The starting design is a 119-residue nanobody that pairs its CDR3 with an N-terminal strand of Drosophila melanogaster probable prefoldin subunit 5, while CDR1 and CDR2 rest on the following helix.

Target: MAATPSAPAKSEMIDLTKLSPEQLIQIKQEFEQEITNVQDSLSTLHGCQAKYAGSKEALGTFQPNWENRQILVPLTSSMYVPGRVKDLNRFVIDIGTGYYIEKDLEGSKDYFKRRVEYVQEQIEKIEKIHLQKTRFYNSVMSVLEMKQAAAAKLQSQQQSQPAVTQSS

Starting binder: EVQLVESGGGLVQAGGSLRLSCAASGFTPNTFWTGWYRQAPGKQRVVVASIYKNGKTNYPDSVKGRFTISRDNAKNTVYLQMNSLKPEDTAVYYCAKGTYDRDTVIYHWGQGTQVTVSS

Backbone model:
């Protein structure tokens, strides 16, 4: 009962062209799901960034002569009441998790600017991941299509001349 | 580091059965499939069973209906049940995992277990 000293290497990189069509299909399906998940994350991040940028832009339109101007104050998403602006330099910002902070106008603009920049950094990270996954997916698709075309060509040649070509 | 250890091989008479086990240790978060392969002396290593992440299984015609791959995720172990064994099933049996690392597929191999089927 001798050990087999010729065991294969523990791990090896595999050229996609050496994978079976079934293996390529499984990789394709896994990456389709991962790419969809990455796209959904990007859509959410773009939505968040747009909201922060909108808040920053709205703060940018405030002027000192707006004190006591009438505005609409939401009570619900569907109901508003008239109100007046009494303090142009006192903002309460919802920073998430049930916490709020108070800042002056310039502090509030800076807060939303920083939030836009932070989200932009996250978007750029996710875009790199999306690009890498998409490139690999396209390589898998290219190899799979090539193998499927080769199989169809071989089958066509066998149907045309089955008596002449004895397989080895 | 990923390590795969096969067990359950041995000598069996034709028509008999064996159950091989492949125990994995180490971290393998991006596994696409786990499979059993065999290599008879002087021949290429060939796949005899695969199980994919979603649970789908594949077998070549030479073993279909006789071999069954299964897994126990709690034990991080994959099994090969081999029934109605034939002398031509004699080989070293290896388990392997196919994983993804960045833009490459990597196979991780065990050391193998000998299966010998006598007539």
């Amino acid at each position: 009962m001798a050990a087999t000293p010729s065991a294969p290497a523990k791990s090896e990189m595999i050229d996609l062209t050496k994978l079976s069509p079934e293996q390529l299909i499984q990789i394709k399906q896994e990456f389709e799901q991962e790419i969809t998940n990455v796209q959904d994350s990007l859509s959410t991040l773009h939505g968040c960034q747009a909201k922060y940028a909108g808040s920053k832009e709205a703060l940018g339109t405030f002027q000192p002569n707006w004190e006591n101007r009438q505005i609409l104050v939401p009570l619900t998403s569907s109901m508003y009441v008239p109100g007046r602006v009494k303090d142009l330099n006192r903002f309460v910002i919802d920073i998430g998790t049930g916490y709020y902070i108070e800042k002056d106008l310039e502090g509030s603009k800076d807060y939303f600017k920083r939030r836009v920049e932070y989200v932009q950094e996250q978007i750029e990270k996710i875009e790199k991941i999306h690009l890498q996954k998409t490139r690999f997916y396209n390589s898998v698709m290219s190899v799979l299509e090539m193998k499927q075309a080769a199989a169809a060509k071989l089958q066509s040649q066998q149907q045309s001349q089955p008596a002449v070509t004895q397989s080895s | 580091e990923v390590q795969l250890v096969e067990s359950g091989g041995g000598l069996v008479q034709a028509g008999g059965s064996l159950r091989l086990s492949c125990a994995a240790s180490g971290f393998t978060p991006n596994t696409f499939w786990t499979g059993w392969y065999r290599q008879a002396p002087g021949k290429q290593r060939v796949v005899v069973a695969s199980i994919y992440k979603n649970g789908k299984t594949n077998y070549p015609d030479s073993v279909k209906g006789r071999f069954t791959i299964s897994r126990d995720n709690a034990k991080n172990t994959v099994y090969l049940q081999m029934n109605s064994l034939k002398p031509e099933d004699t080989a070293v049996y290896y388990c392997a995992k196919g994983t993804y690392d960045r833009d490459t597929v990597i196979y991780h191999w065990g050391q193998g277990t000998q299966v010998t089927v006598s007539s």

Numbering is sequential, not an antibody scheme. Binder Val105, Tyr107 and Trp109 make backbone hydrogen bonds with target Ile14, Glu12 and Lys10. Binder Phe32, Trp33 and Tyr100 cover a hydrophobic patch comprising target Leu19, Ile27, Phe31 and Phe136. All structures and binding effects here are computed, not measured.

## Variant 1

The W33A/K56N/T104S/Y107F variant is expected to show weaker binding than its parent, the starting design. Ala33 gives up tryptophan's packing against target Leu19, Gln23 and Ile27, and Phe107 lacks the hydroxyl that bonded to Gln23. Binder Asn56 reaches target Gln26, Ser104 stays against target Met13, and the pose shifts. The losses presumably outweigh the gains, but no substitution is isolated.

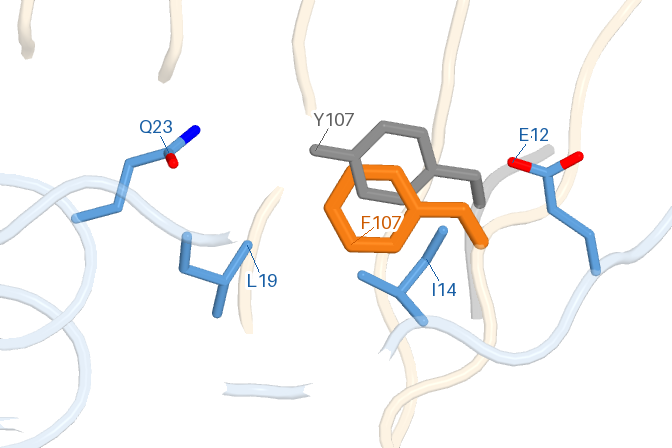
Y107F near target Glu12, Ile14 and Gln23, with the old side chain gray, the new one orange and target residues blue. In every panel, a dashed line is a polar contact in that particular model; the text follows the consensus of the predictions, so the two can differ.

## Variant 2

The W33A/N54S variant keeps its predicted affinity, and the parent stays. The tryptophan packing disappears again, but in a shifted pose binder Ser54 hydrogen-bonds to target Glu30, which may compensate.

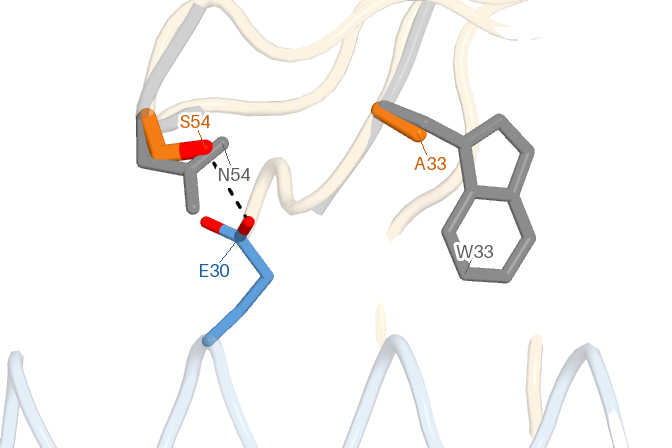
W33A and N54S with target Glu30, the old binder overlaid on the new pose.

## Variant 3

Y52Q/K53R/Y100M/D103Y is predicted to be highly detrimental to binding. No reliable pose emerges, so the new contacts are unknown. In the parent, Tyr52 lies against target Gln23 and Gln26, and Tyr100 against target Phe31 and Phe136. Removing both rings is a plausible cause.

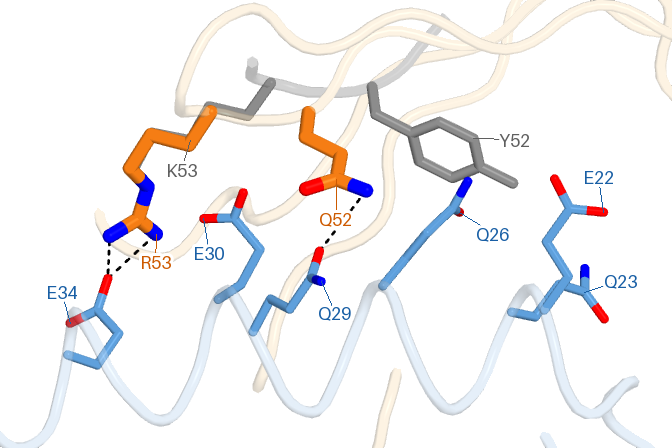
Y52Q and K53R with target Gln23, Gln26, Glu30 and Glu34.

## Variant 4

The way I read the prediction, F32Y/Y52I/K56L/Y107R is a non-event for binding. Yet the nanobody docks differently. Its residue 32 leaves target Ile27, Glu30 and Phe31 for Asp15, Leu16, Leu19 and Phe136, while binder Ile52 and Leu56 settle around target Gln23. Arg107 trades strand pairing for a salt bridge to target Asp15. The alternative fit offers no advantage, so the parent stays.

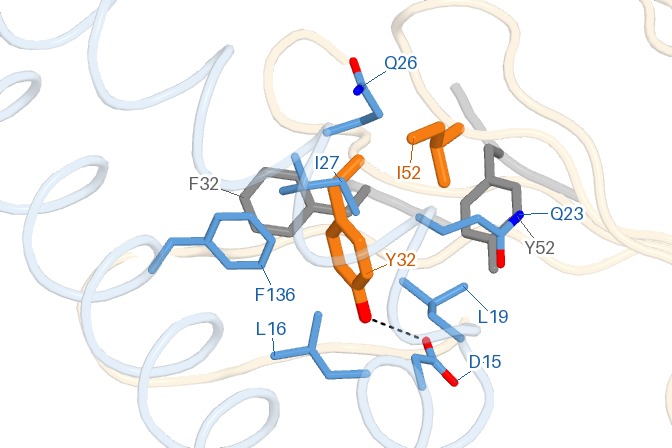
F32Y and Y52I with target Asp15, Leu19, Ile27 and Phe136.

## Variant 5

Quick pass on Y100L/V105M/Y107S/H108D: it seems to hurt modelled binding badly. The pose is too uncertain to interpret. These substitutions remove the rings covering target Phe31, Phe136 and Ile14 and put an acid near target Glu12, any of which could unsettle CDR3.

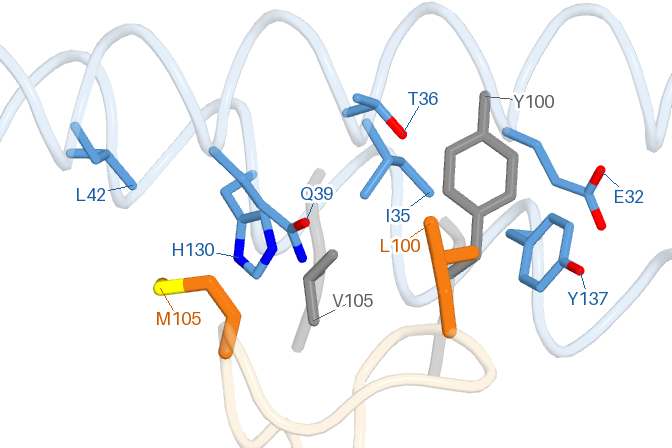
V105M and Y100L with target Ile35, Gln39 and Tyr137, the old binder overlaid on the new pose.

## Variant 6

The F32L/W33Q variant is expected to bind more strongly, and it becomes the parent. As the pose shifts, Leu32 keeps target Phe31 and reaches Phe136, leaving Ile27 and Glu30. Binder Gln33 only grazes target Ile27. Less bulk in CDR1 may let the binder seat better, though I cannot separate the two substitutions.

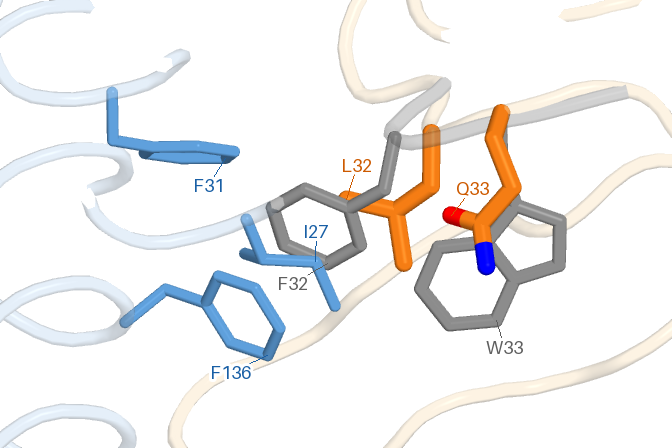
F32L and W33Q with target Ile27, Phe31 and Phe136, the old binder overlaid on the new pose.

## Variant 7

The Y52F/N58Y variant loses predicted affinity. Phe52 retains target Gln26 and adds Ile27, while Tyr58 newly hydrogen-bonds to target Ser20 and leans on Glu22 and Gln23. These local gains do not explain the result. The binder's N-terminus does lose contact with target Pro8 and Ala9, which may contribute.

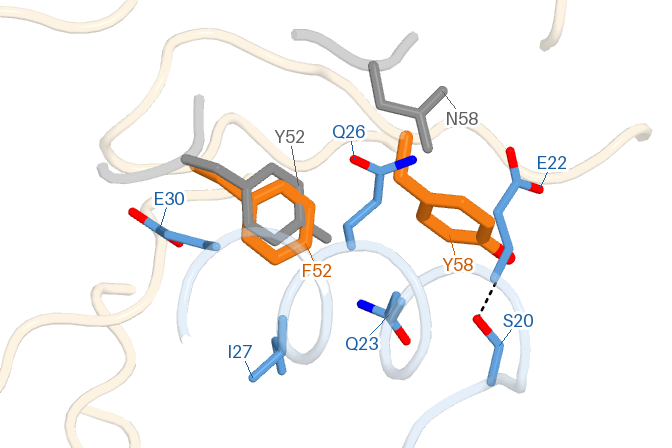
Y52F and N58Y with target Ser20, Glu22, Gln26 and Ile27.

## Variant 8

D103F/I106T is computed to be neutral for binding, so neither substitution is kept. Both positions previously just brushed the target. Now Phe103 forms a backbone hydrogen bond with target Leu16 and touches Ser139, and binder Thr106 meets target Met13. Hydrogen bonds lost from binder His108 and Trp109 may offset this.

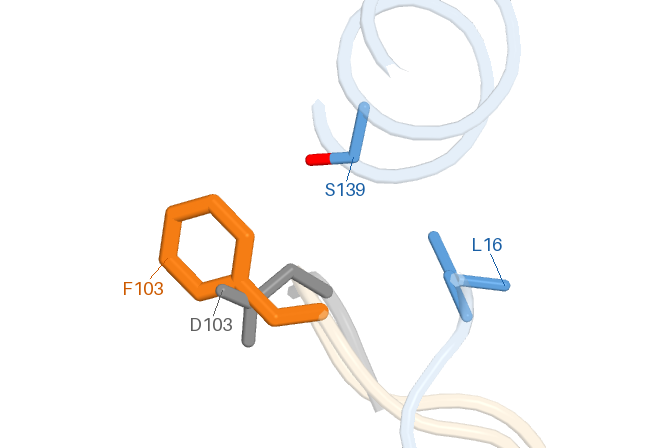
D103F with target Leu16 and Ser139.

## Variant 9

As I see it, Y52F/K53N/N54S/D103N is a predicted gain for binding, and all four carry forward. Phe52 spreads from target Gln26 onto Ile27 and Glu30. Replacing binder Lys53 sacrifices a salt bridge to target Glu34 but removes a positive charge beside target Lys133. Binder Ser54 adds a hydrogen bond to target Glu30, and Asn103 extends the backbone pairing to target Leu16. Neutral polar groups may suit this mixed-charge surface, but the credit belongs to the set.

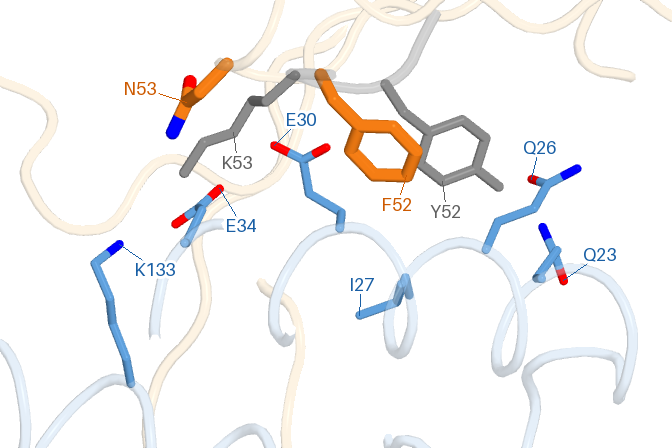
Y52F and K53N with target Gln26, Ile27, Glu30, Glu34 and Lys133.

## Variant 10

At a glance, R102T/V105M seems binding-neutral in the model, and the parent stays. Thr102 keeps the hydrogen bond to target Ser139, which involves backbone. Met105 preserves the strand pairing and extends its packing from target Phe136 to Ile14, Leu16 and Leu19. However, binder Asn103 loses its bond to target Leu16, perhaps cancelling the benefit.

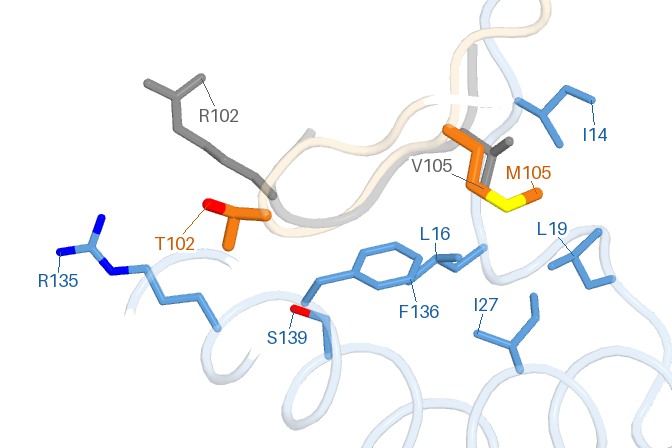
V105M and R102T with target Ile14, Leu16, Leu19, Phe136 and Ser139.

## Variant 11

The L32F/T104S variant is expected to show stronger binding than the parent, and replaces it. The restored Phe32 contacts target Ile27 and Phe31 but drops leucine's contact with Phe136. Binder Ser104 sits against target Met13, as threonine did. The benefit may be indirect, since binder Asn53 now hydrogen-bonds to target Glu30 and Glu34.

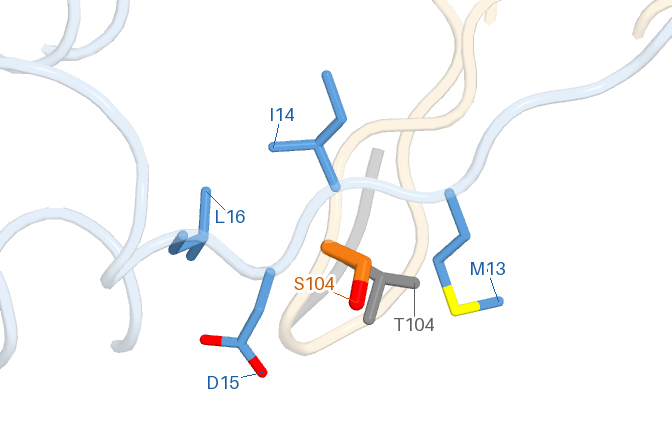
T104S with target Met13 through Leu16.

## Variant 12

The F32Y/F52Y/N53S/S54N variant suffers a large loss of predicted affinity. Tyr32 loses target Ile27, and Tyr52 loses target Gln26. Binder Ser53 and Asn54 still form hydrogen bonds, now weighted toward target Glu34. My inference is that the added hydroxyls and swapped polar residues together pull the rings off part of the helix, since each tyrosine was tolerated in another setting.

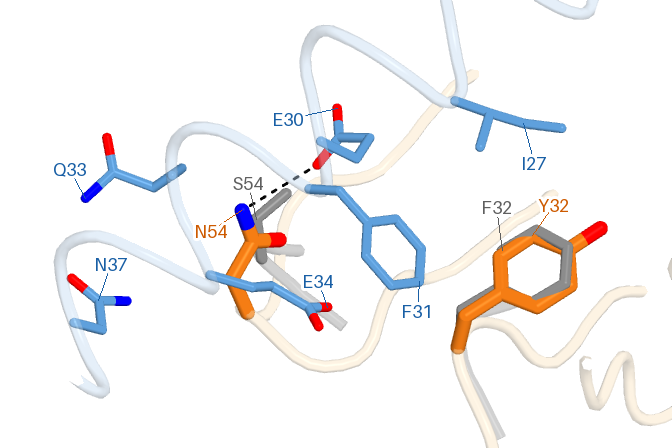
S54N and F32Y with target Ile27, Glu30, Phe31 and Glu34.

## Variant 13

Relative to the parent, N58Y/D101R is predicted to be neutral for binding, and is not kept. Before and after, binder position 58 only skims target Gln26, and position 101 only skims target Met13 and Phe136. Such peripheral placement probably explains why even a charge reversal passes unnoticed.

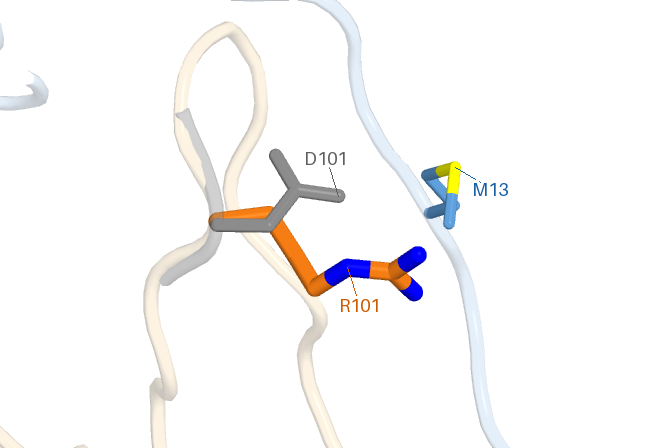
D101R with target Met13.

## Variant 14

My reading is that N53T/N103V is a non-event for modelled binding, so the parent stays. Thr53 loses the hydrogen bond to target Glu34 but still rests against it. Val103 loses the bond to target Ser139. Both keep their backbone hydrogen bonds, which may matter more than the amide side chains.

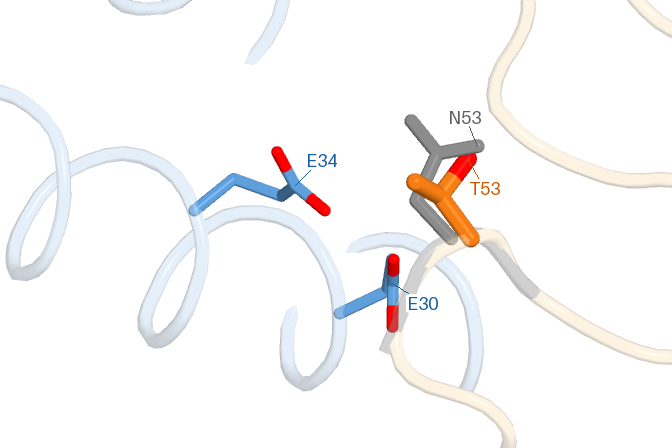
N53T with target Glu30 and Glu34.

## What the predictions favor

The best design is variant 11, carrying W33Q, Y52F, K53N, N54S, D103N and T104S relative to the start. Its predicted binding is far better than the starting design's, with moderate confidence in the interface.

Final binder: EVQLVESGGGLVQAGGSLRLSCAASGFTPNTFQTGWYRQAPGKQRVVVASIFNSGKTNYPDSVKGRFTISRDNAKNTVYLQMNSLKPEDTAVYYCAKGTYDRNSVIYHWGQGTQVTVSS

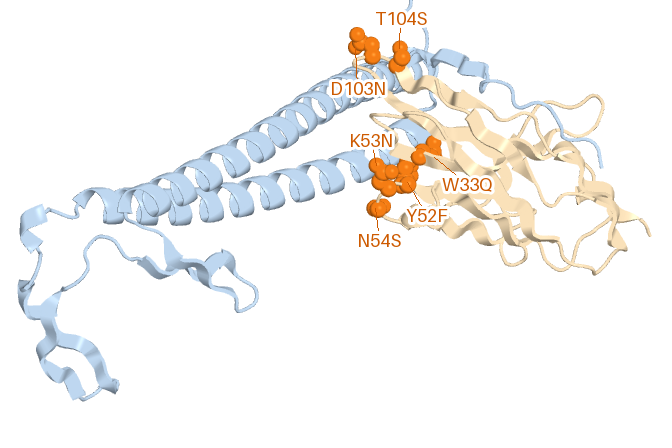
The final complex, with the target pale blue, the binder pale orange and side chains that differ from the start as orange spheres.

The predictions favor a binder whose residues 103, 105, 107 and 109 pair through their backbones with target Leu16, Ile14, Glu12 and Lys10. Position 103 tolerates varied side chains, while a hydrophobic residue at 105 and tyrosine at 107 supply packing. Binder Phe32 and Tyr100 cover target Ile27, Phe31 and Phe136, and position 33 does not need tryptophan. In CDR2, the favored combination is Phe52 followed by small, neutral polar residues facing target Glu30 and Glu34.

The models argue against replacing binder Tyr100 together with other interface aromatics, or adding hydroxyls at 32 and 52 while swapping 53 and 54. Both warnings rest on combined substitutions. Extra contacts at the rim, as from binder Tyr58, are no guarantee of better predicted binding.